Side-chain requirements of a minibinder against a Spirosomataceae four helix bundle protein

This site asks a binder to cover a small hydrophobic patch while accommodating the charges of both signs around it. The target is a four helix bundle protein from Spirosomataceae, whose helices here present phenylalanine, methionine, leucine and isoleucine among arginine, lysine and acidic side chains.

Target sequence: MNDSTPSKTQDEFAEMLFQRIKSFGLRCIPVCDNLFQKSLSAKNIAGQLVRSSASSVANYRAARRSRSSKEFFAKLSIVIEELDESLFWLEYSIDANFHQESKLKNLIDEGSEILKILSKSRKTVGDALQRKNNLPD

Starting minibinder, 90 residues: MSEEDLRDLLAAMEKHAAKIEALGARAPKRHSESLAAFANYLHSETGDEELGRALKRFMVAYGGPDAEARIKRGKELVAAGRRALRRHLQ

The predicted pose of the binder on its target:
């Protein structure tokens, strides 16, 4: 994060991204509900998907309340992991023949795009943290 | 970020700006959101003032109803991103 940048623009960006992550998580709910009506293994996948997708939303909200760049980096890493796990469970449900690829393609594409955005955000914060660590106090 | 990472940011900006232009008023807002996100990170890495101003103008156009303004400001944002990257890599 650039220390001299006005906070309003960064807050607007953070809010836009939060709403995208939240929308992704909410779109996973009907997928989970459908899986829950199937076999025992499908119910297990539903449980994993609802947990990981909701966790990505909750952890991004928490990341926005971080008091340091180091704390933000750590929380963002959790968001990335949970979102990646959500994408895995969506793909796994297709591979297990519980959902058609065509039905989930747009959801998976959106999740993948959010993951790319989050990965670049984390890289930017990580680069800024490296610069601080390399400067004499 | 590496030079490759910075070029990937610019390429992502170009992709989404092209979608905004091609789809006009029908463009899903995610393209504007992604364009803004990648431009924000390119701005953060380069510190380029022209890119920063272009991003602010794009954010105003994104928030408004005018698809032609979003197309125009999106193209300007990409151009500013290209110039910012060239200056940064000198």

The structures described here are computed rather than measured, so every effect on binding is also a prediction. Each variant is made from, and compared with, the best design so far, called the reference. Substitutions are always in the binder, and target residues are identified as such.

1. S34K/E45T changes two residues on binder helix 2: S34 hydrogen-bonds to target R20 and E113, and E45 lies near the like charge of target D127. The pair is predicted to weaken binding. No reliable bound arrangement emerges, so it is only an inference that lysine fits poorly beside the target arginine.

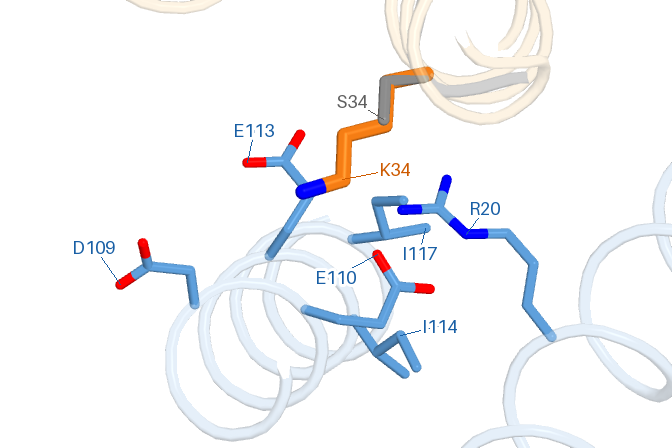
S34K overlaid on the earlier design's pose near target R20, E113 and I117, with the old side chain gray, the new one orange and target residues blue. Dashes in these pictures mark polar contacts in a single prediction; the text counts only contacts that most of the models share.

2. Y41V replaces a helix 2 tyrosine that lies against target F13, K120 and S121 and hydrogen-bonds to that serine. It is predicted to strengthen binding greatly and becomes the reference. Valine keeps only the contact with target K120, but binder D5 gains a salt bridge to target K123, and binder F38 now meets target E113. Removing bulk may let the helices settle together better.

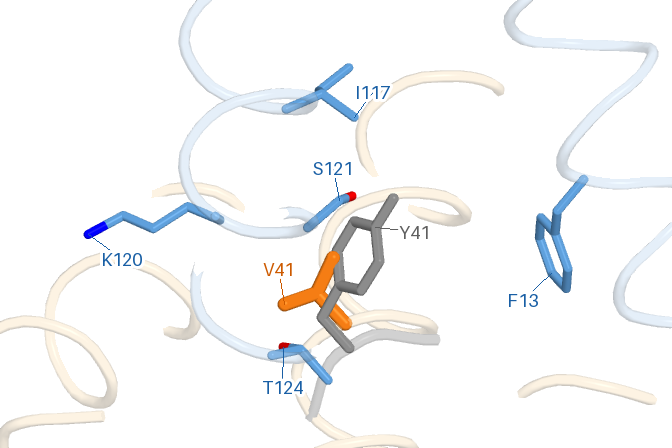
Y41V among target F13, K120 and S121.

3. F38I removes a helix 2 ring that rests on target E113, K116 and I117. The substitution is predicted to be very harmful, and the binder cannot be placed with confidence. A side chain that branches near the backbone probably cannot reproduce the ring's broad, flat coverage.

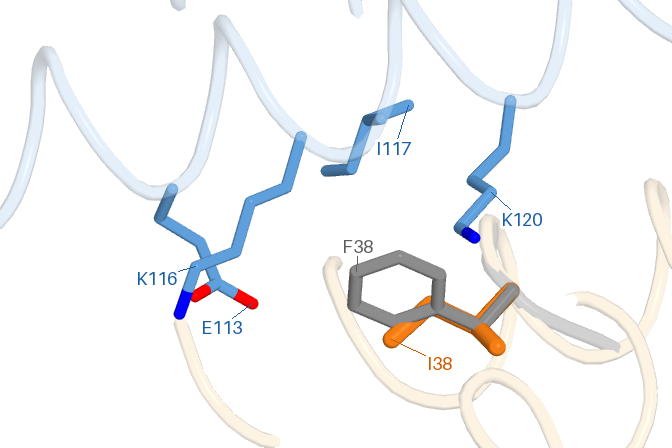
F38I overlaid on the earlier pose, beside target E113, K116 and I117.

4. M1I/S44D alters the binder's terminal loop, where M1 lies along target K120 and K123, and helix 2, where S44 grazes target T124. Binding is predicted to diminish sharply. I1 retains a backbone hydrogen bond to target D127 but loses both lysines, D44 makes only glancing contact, and binder E45 loses its hold on target T124 and D127. Either substitution could be responsible.

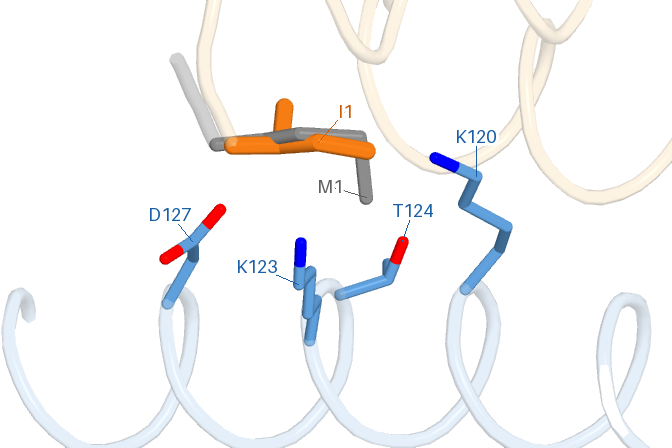
M1I with target K120, K123 and D127.

5. E33L replaces a helix 2 glutamate that leans on target M16 and R20 and forms a salt bridge with the arginine. Leucine is predicted to weaken binding severely. With no dependable complex to inspect, a plausible reading is that the target arginine needs a polar neighbor here.

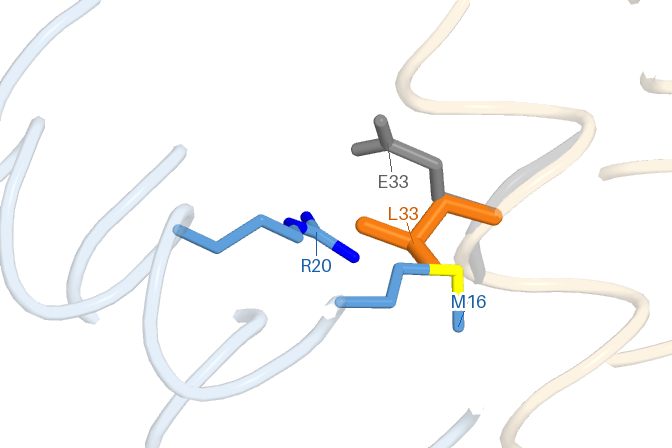
E33L overlaid on the earlier pose, next to target M16 and R20.

6. A37M/E45Y/L55W enlarges three residues. On helix 2, A37 touches target I117, while E45 hydrogen-bonds to target T124 and abuts target D127; on helix 3, L55 touches target F13. The combination is predicted to be harmful. M37 spreads over the hydrophobic patch and Y45 hydrogen-bonds to target D127, but W55 shifts to target T9. Binder M59 also leaves target F13, and binder E33 loses packing against target R20. These losses may outweigh the gains.

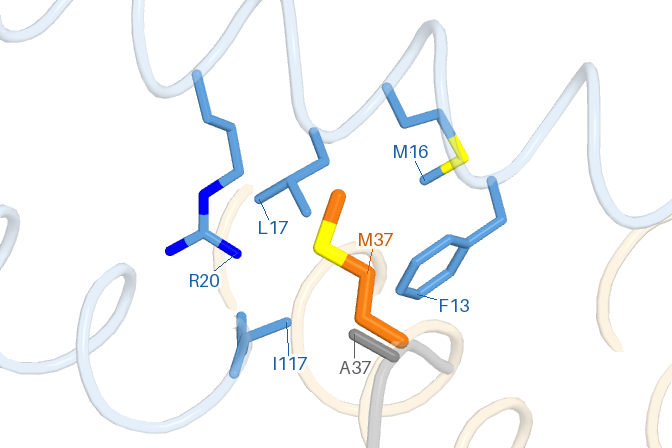
A37M facing target F13, M16, L17, R20 and I117.

7. F38W/N40Y changes the ring over target E113, K116 and I117, along with a helix 2 asparagine that hydrogen-bonds to target Q10 and touches target F13. Together they are predicted to diminish binding. W38 adds a hydrogen bond to target E113 and reaches target K120, while Y40 trades its hydrogen bond for packing. Binder D5, E45 and L55 each lose a contact, suggesting that the added bulk disturbs the fit elsewhere.

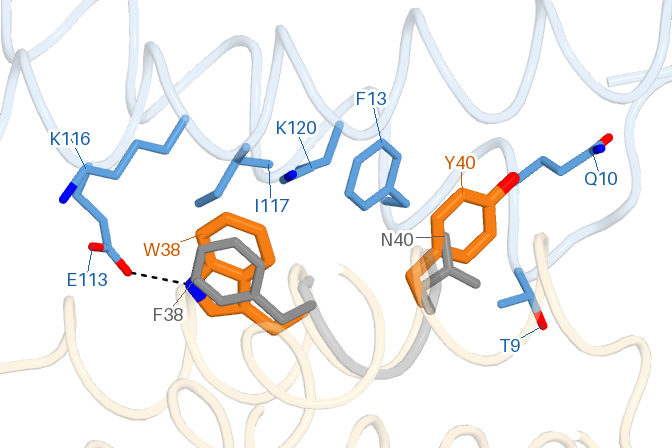
F38W/N40Y with target Q10, F13, E113, K116, I117 and K120.

8. M1A/F38L/E45P alters the methionine on target K120 and K123, the ring over target I117, and the glutamate bonded to target T124. This variant is predicted to be highly harmful, and its placement is uncertain. Lost packing and proline's tendency to disrupt helices could both contribute.

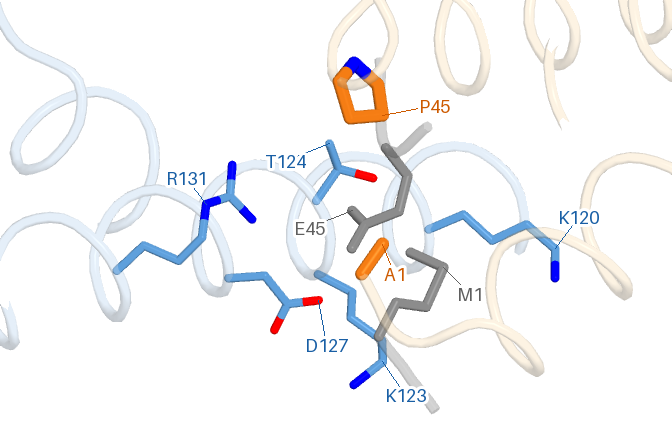
M1A and E45P near target K120, K123, T124 and D127.

9. E33Q removes the charge from the glutamate paired with target R20. It is predicted to be harmless, with no clear gain, so the reference keeps E33. Glutamine still rests against target M16 and R20 without the salt bridge. Set beside E33L, this suggests that polarity and shape matter more here than charge.

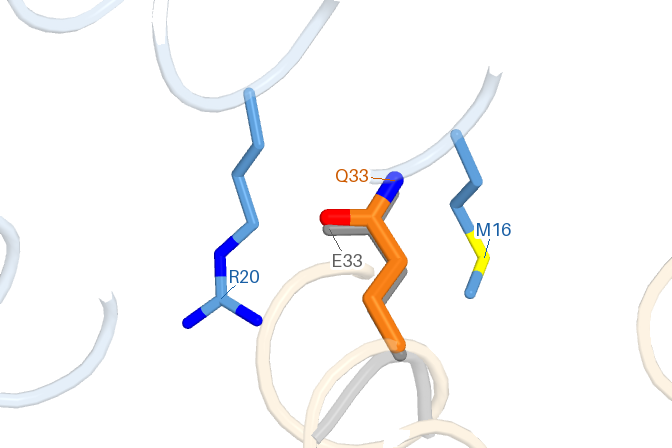
E33Q beside target M16 and R20.

10. L9K/E45H replaces a helix 1 leucine that touches target K120 and the glutamate beside target T124 and D127. Binding is predicted to weaken greatly, and no trustworthy bound geometry results. Repulsion between the new lysine and target K120 is plausible, though the histidine's share is unknown.

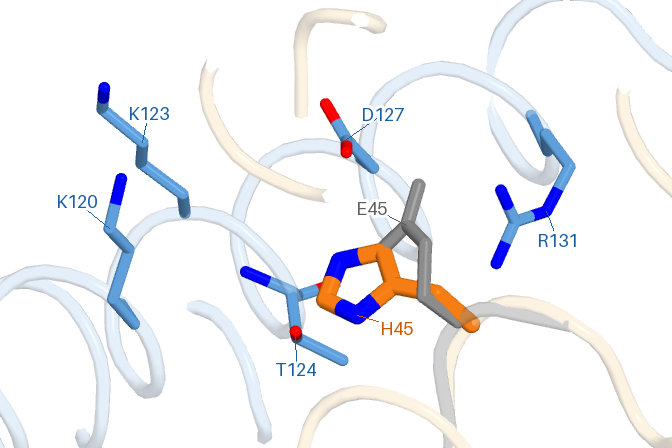
E45H overlaid on the earlier pose, near target T124, D127 and R131.

11. R30K exchanges basic residues at a helix 2 position that only brushes target R20 and E110. Binding is predicted to stay about the same, and the reference stands. Lysine is just as peripheral, which probably explains the indifference.

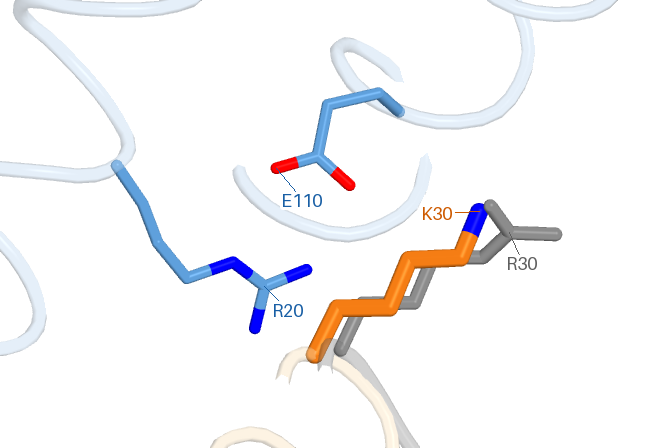
R30K with target R20 and E110.

12. L9Y/R30D enlarges the leucine on target K120 and reverses the charge near target R20 and E110. The pair is predicted to diminish binding substantially, leaving the contacts unresolved. Tyrosine might crowd the target lysine, or aspartate might repel the target glutamate.

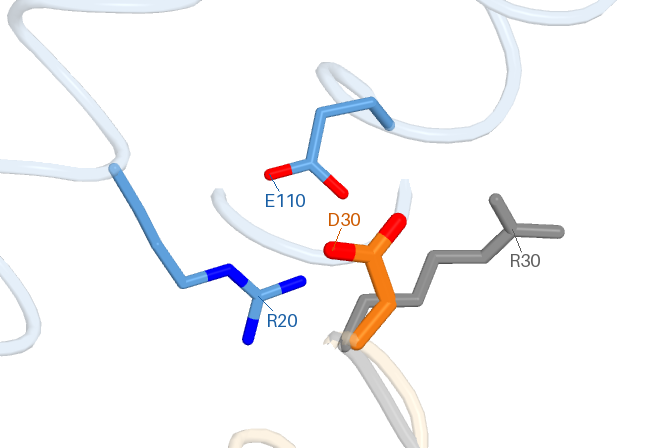
R30D overlaid on the earlier pose, near target R20 and E110.

13. N40Y, now alone, replaces the asparagine that contacts target Q10 and F13. It is predicted to leave binding essentially unchanged and is not carried forward. The ring covers target T9, Q10 and F13, perhaps offsetting the lost hydrogen bond and the departure of binder L55 and M59 from that phenylalanine. This points to F38W as the likelier liability in variant 7.

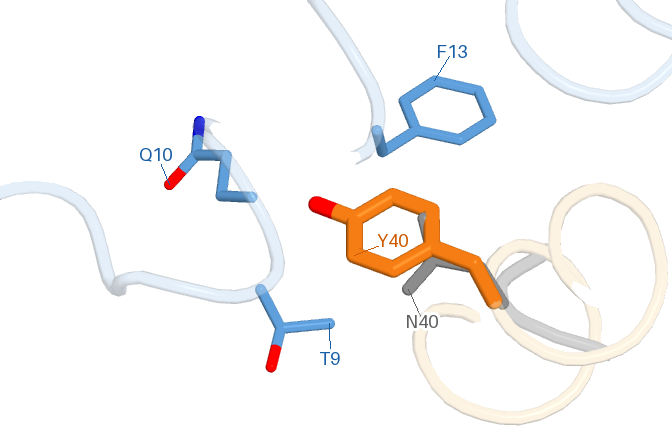
N40Y against target T9, Q10 and F13.

14. A12S/R30Q/V41I changes a helix 1 alanine with no steady target contact, the arginine skimming target R20 and E110, and the valine on target K120. The set is predicted to boost binding, and all three enter the reference. S12 hydrogen-bonds to target K116, which also gains a salt bridge from binder D8. Q30 settles against target R20, and I41 stays on target K120. Better pairing with the target's basic residues may explain the gain, but no substitution is isolated.

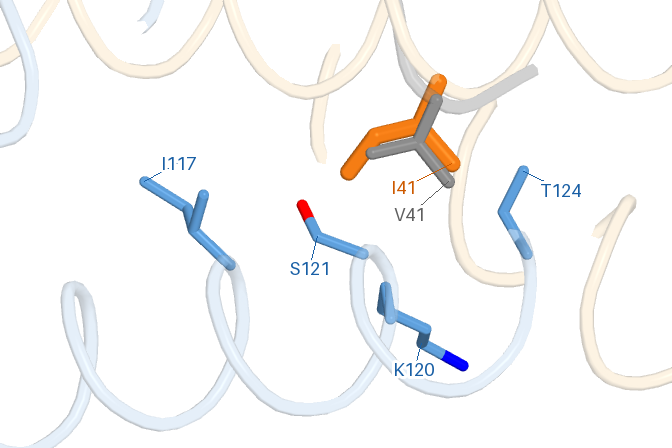
V41I among target I117, K120, S121 and T124.

15. M1L replaces the methionine spanning target K120 and K123. Leucine is predicted to weaken binding. It keeps target K123 and the backbone hydrogen bond to target D127 but loses target K120. Methionine's longer, unbranched chain seems better able to lie along the hydrocarbon portions of both lysines.

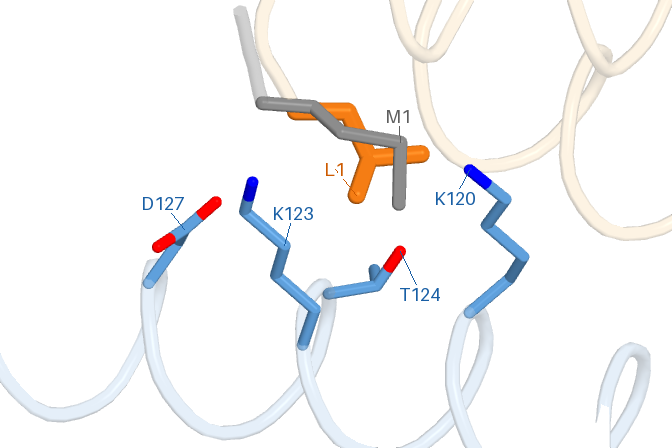
M1L beside target K120, K123 and D127.

16. S34D/I41L/M59F alters the serine bridging target R20 and E113, the isoleucine on target K120, and a helix 3 methionine on target F13. The set is predicted to be very harmful. L41 and F59 keep those partners, with L41 adding target S121. D34 forms a salt bridge to target R20 but sits close to the negative charge of target E113. That repulsion is a likely cost, although the other substitutions may contribute.

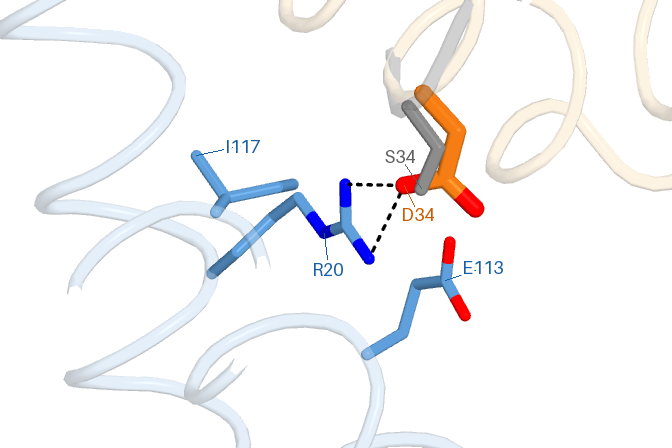
S34D with target R20, E113 and I117.

17. A37Q/F38Y changes the alanine on target I117 and the adjacent ring on target E113, K116 and I117. The pair is predicted to be helpful and joins the reference. Q37 extends to target M16 and L17 and hydrogen-bonds to target R20. Y38 preserves the ring's packing and adds a hydrogen bond to target E113, while binder M59 gains target M16. Both new side chains combine packing with a polar tip, which plausibly suits this mixed surface, though their separate effects are unknown.

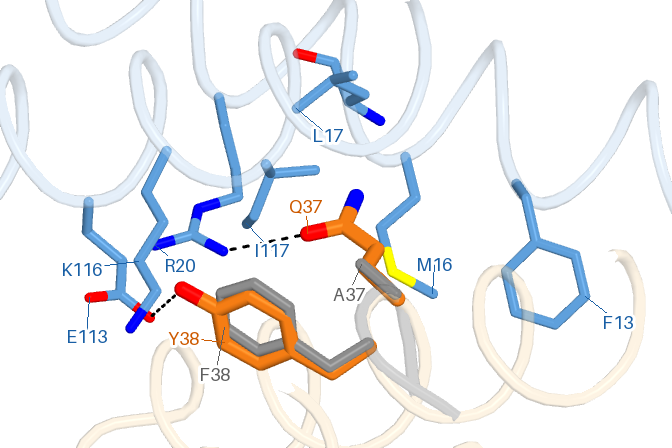
A37Q/F38Y with target M16, L17, R20, E113, K116 and I117.

The best design overall is variant 17, which differs from the start by A12S/R30Q/A37Q/F38Y/Y41I. Together these substitutions are predicted to strengthen binding greatly, and the interface is modeled with confidence.

Final sequence: MSEEDLRDLLASMEKHAAKIEALGARAPKQHSESLAQYANILHSETGDEELGRALKRFMVAYGGPDAEARIKRGKELVAAGRRALRRHLQ

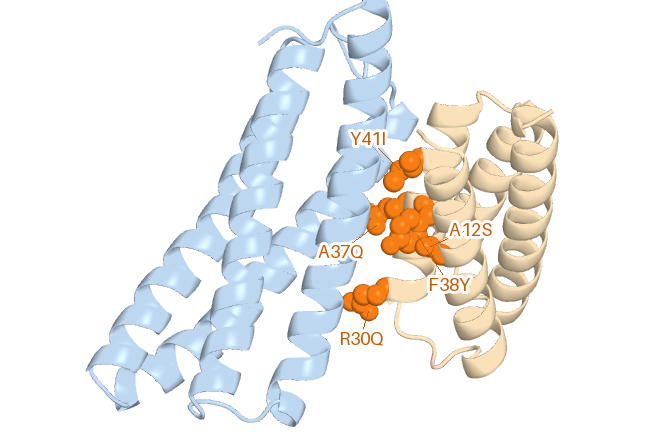
The whole final complex, with the target pale blue, the binder pale orange and side chains that differ from the start as orange spheres.

The predictions favor an interface centered on binder helix 2. Position 41 prefers valine or isoleucine to tyrosine against target K120, the clearest gain traced to one position. Position 38 favors a single aromatic ring over target E113, K116 and I117. Around target R20, the favored binder residues are polar: glutamate or glutamine at 33, serine at 34, and glutamine at 30 and 37, although the evidence for those last three choices comes from combined substitutions.

Around this center, the predictions favor methionine at binder position 1 and retaining L9 against target K120. Binder D5, D8 and S12 supply polar partners for the target lysines, while binder L55 and M59 cover target F13. Position 40 accepts asparagine or tyrosine. Binder E45 remains despite the nearby target D127, but it is never changed alone, so its best identity is open.

The predictions argue against isoleucine at 38, leucine at 33 and branched residues at 1. Less directly, they disfavor tryptophan at 38, either charge at 34, and lysine or tyrosine at 9. Extra contacts from a larger side chain are a poor guide on their own, because they can come at the expense of packing elsewhere.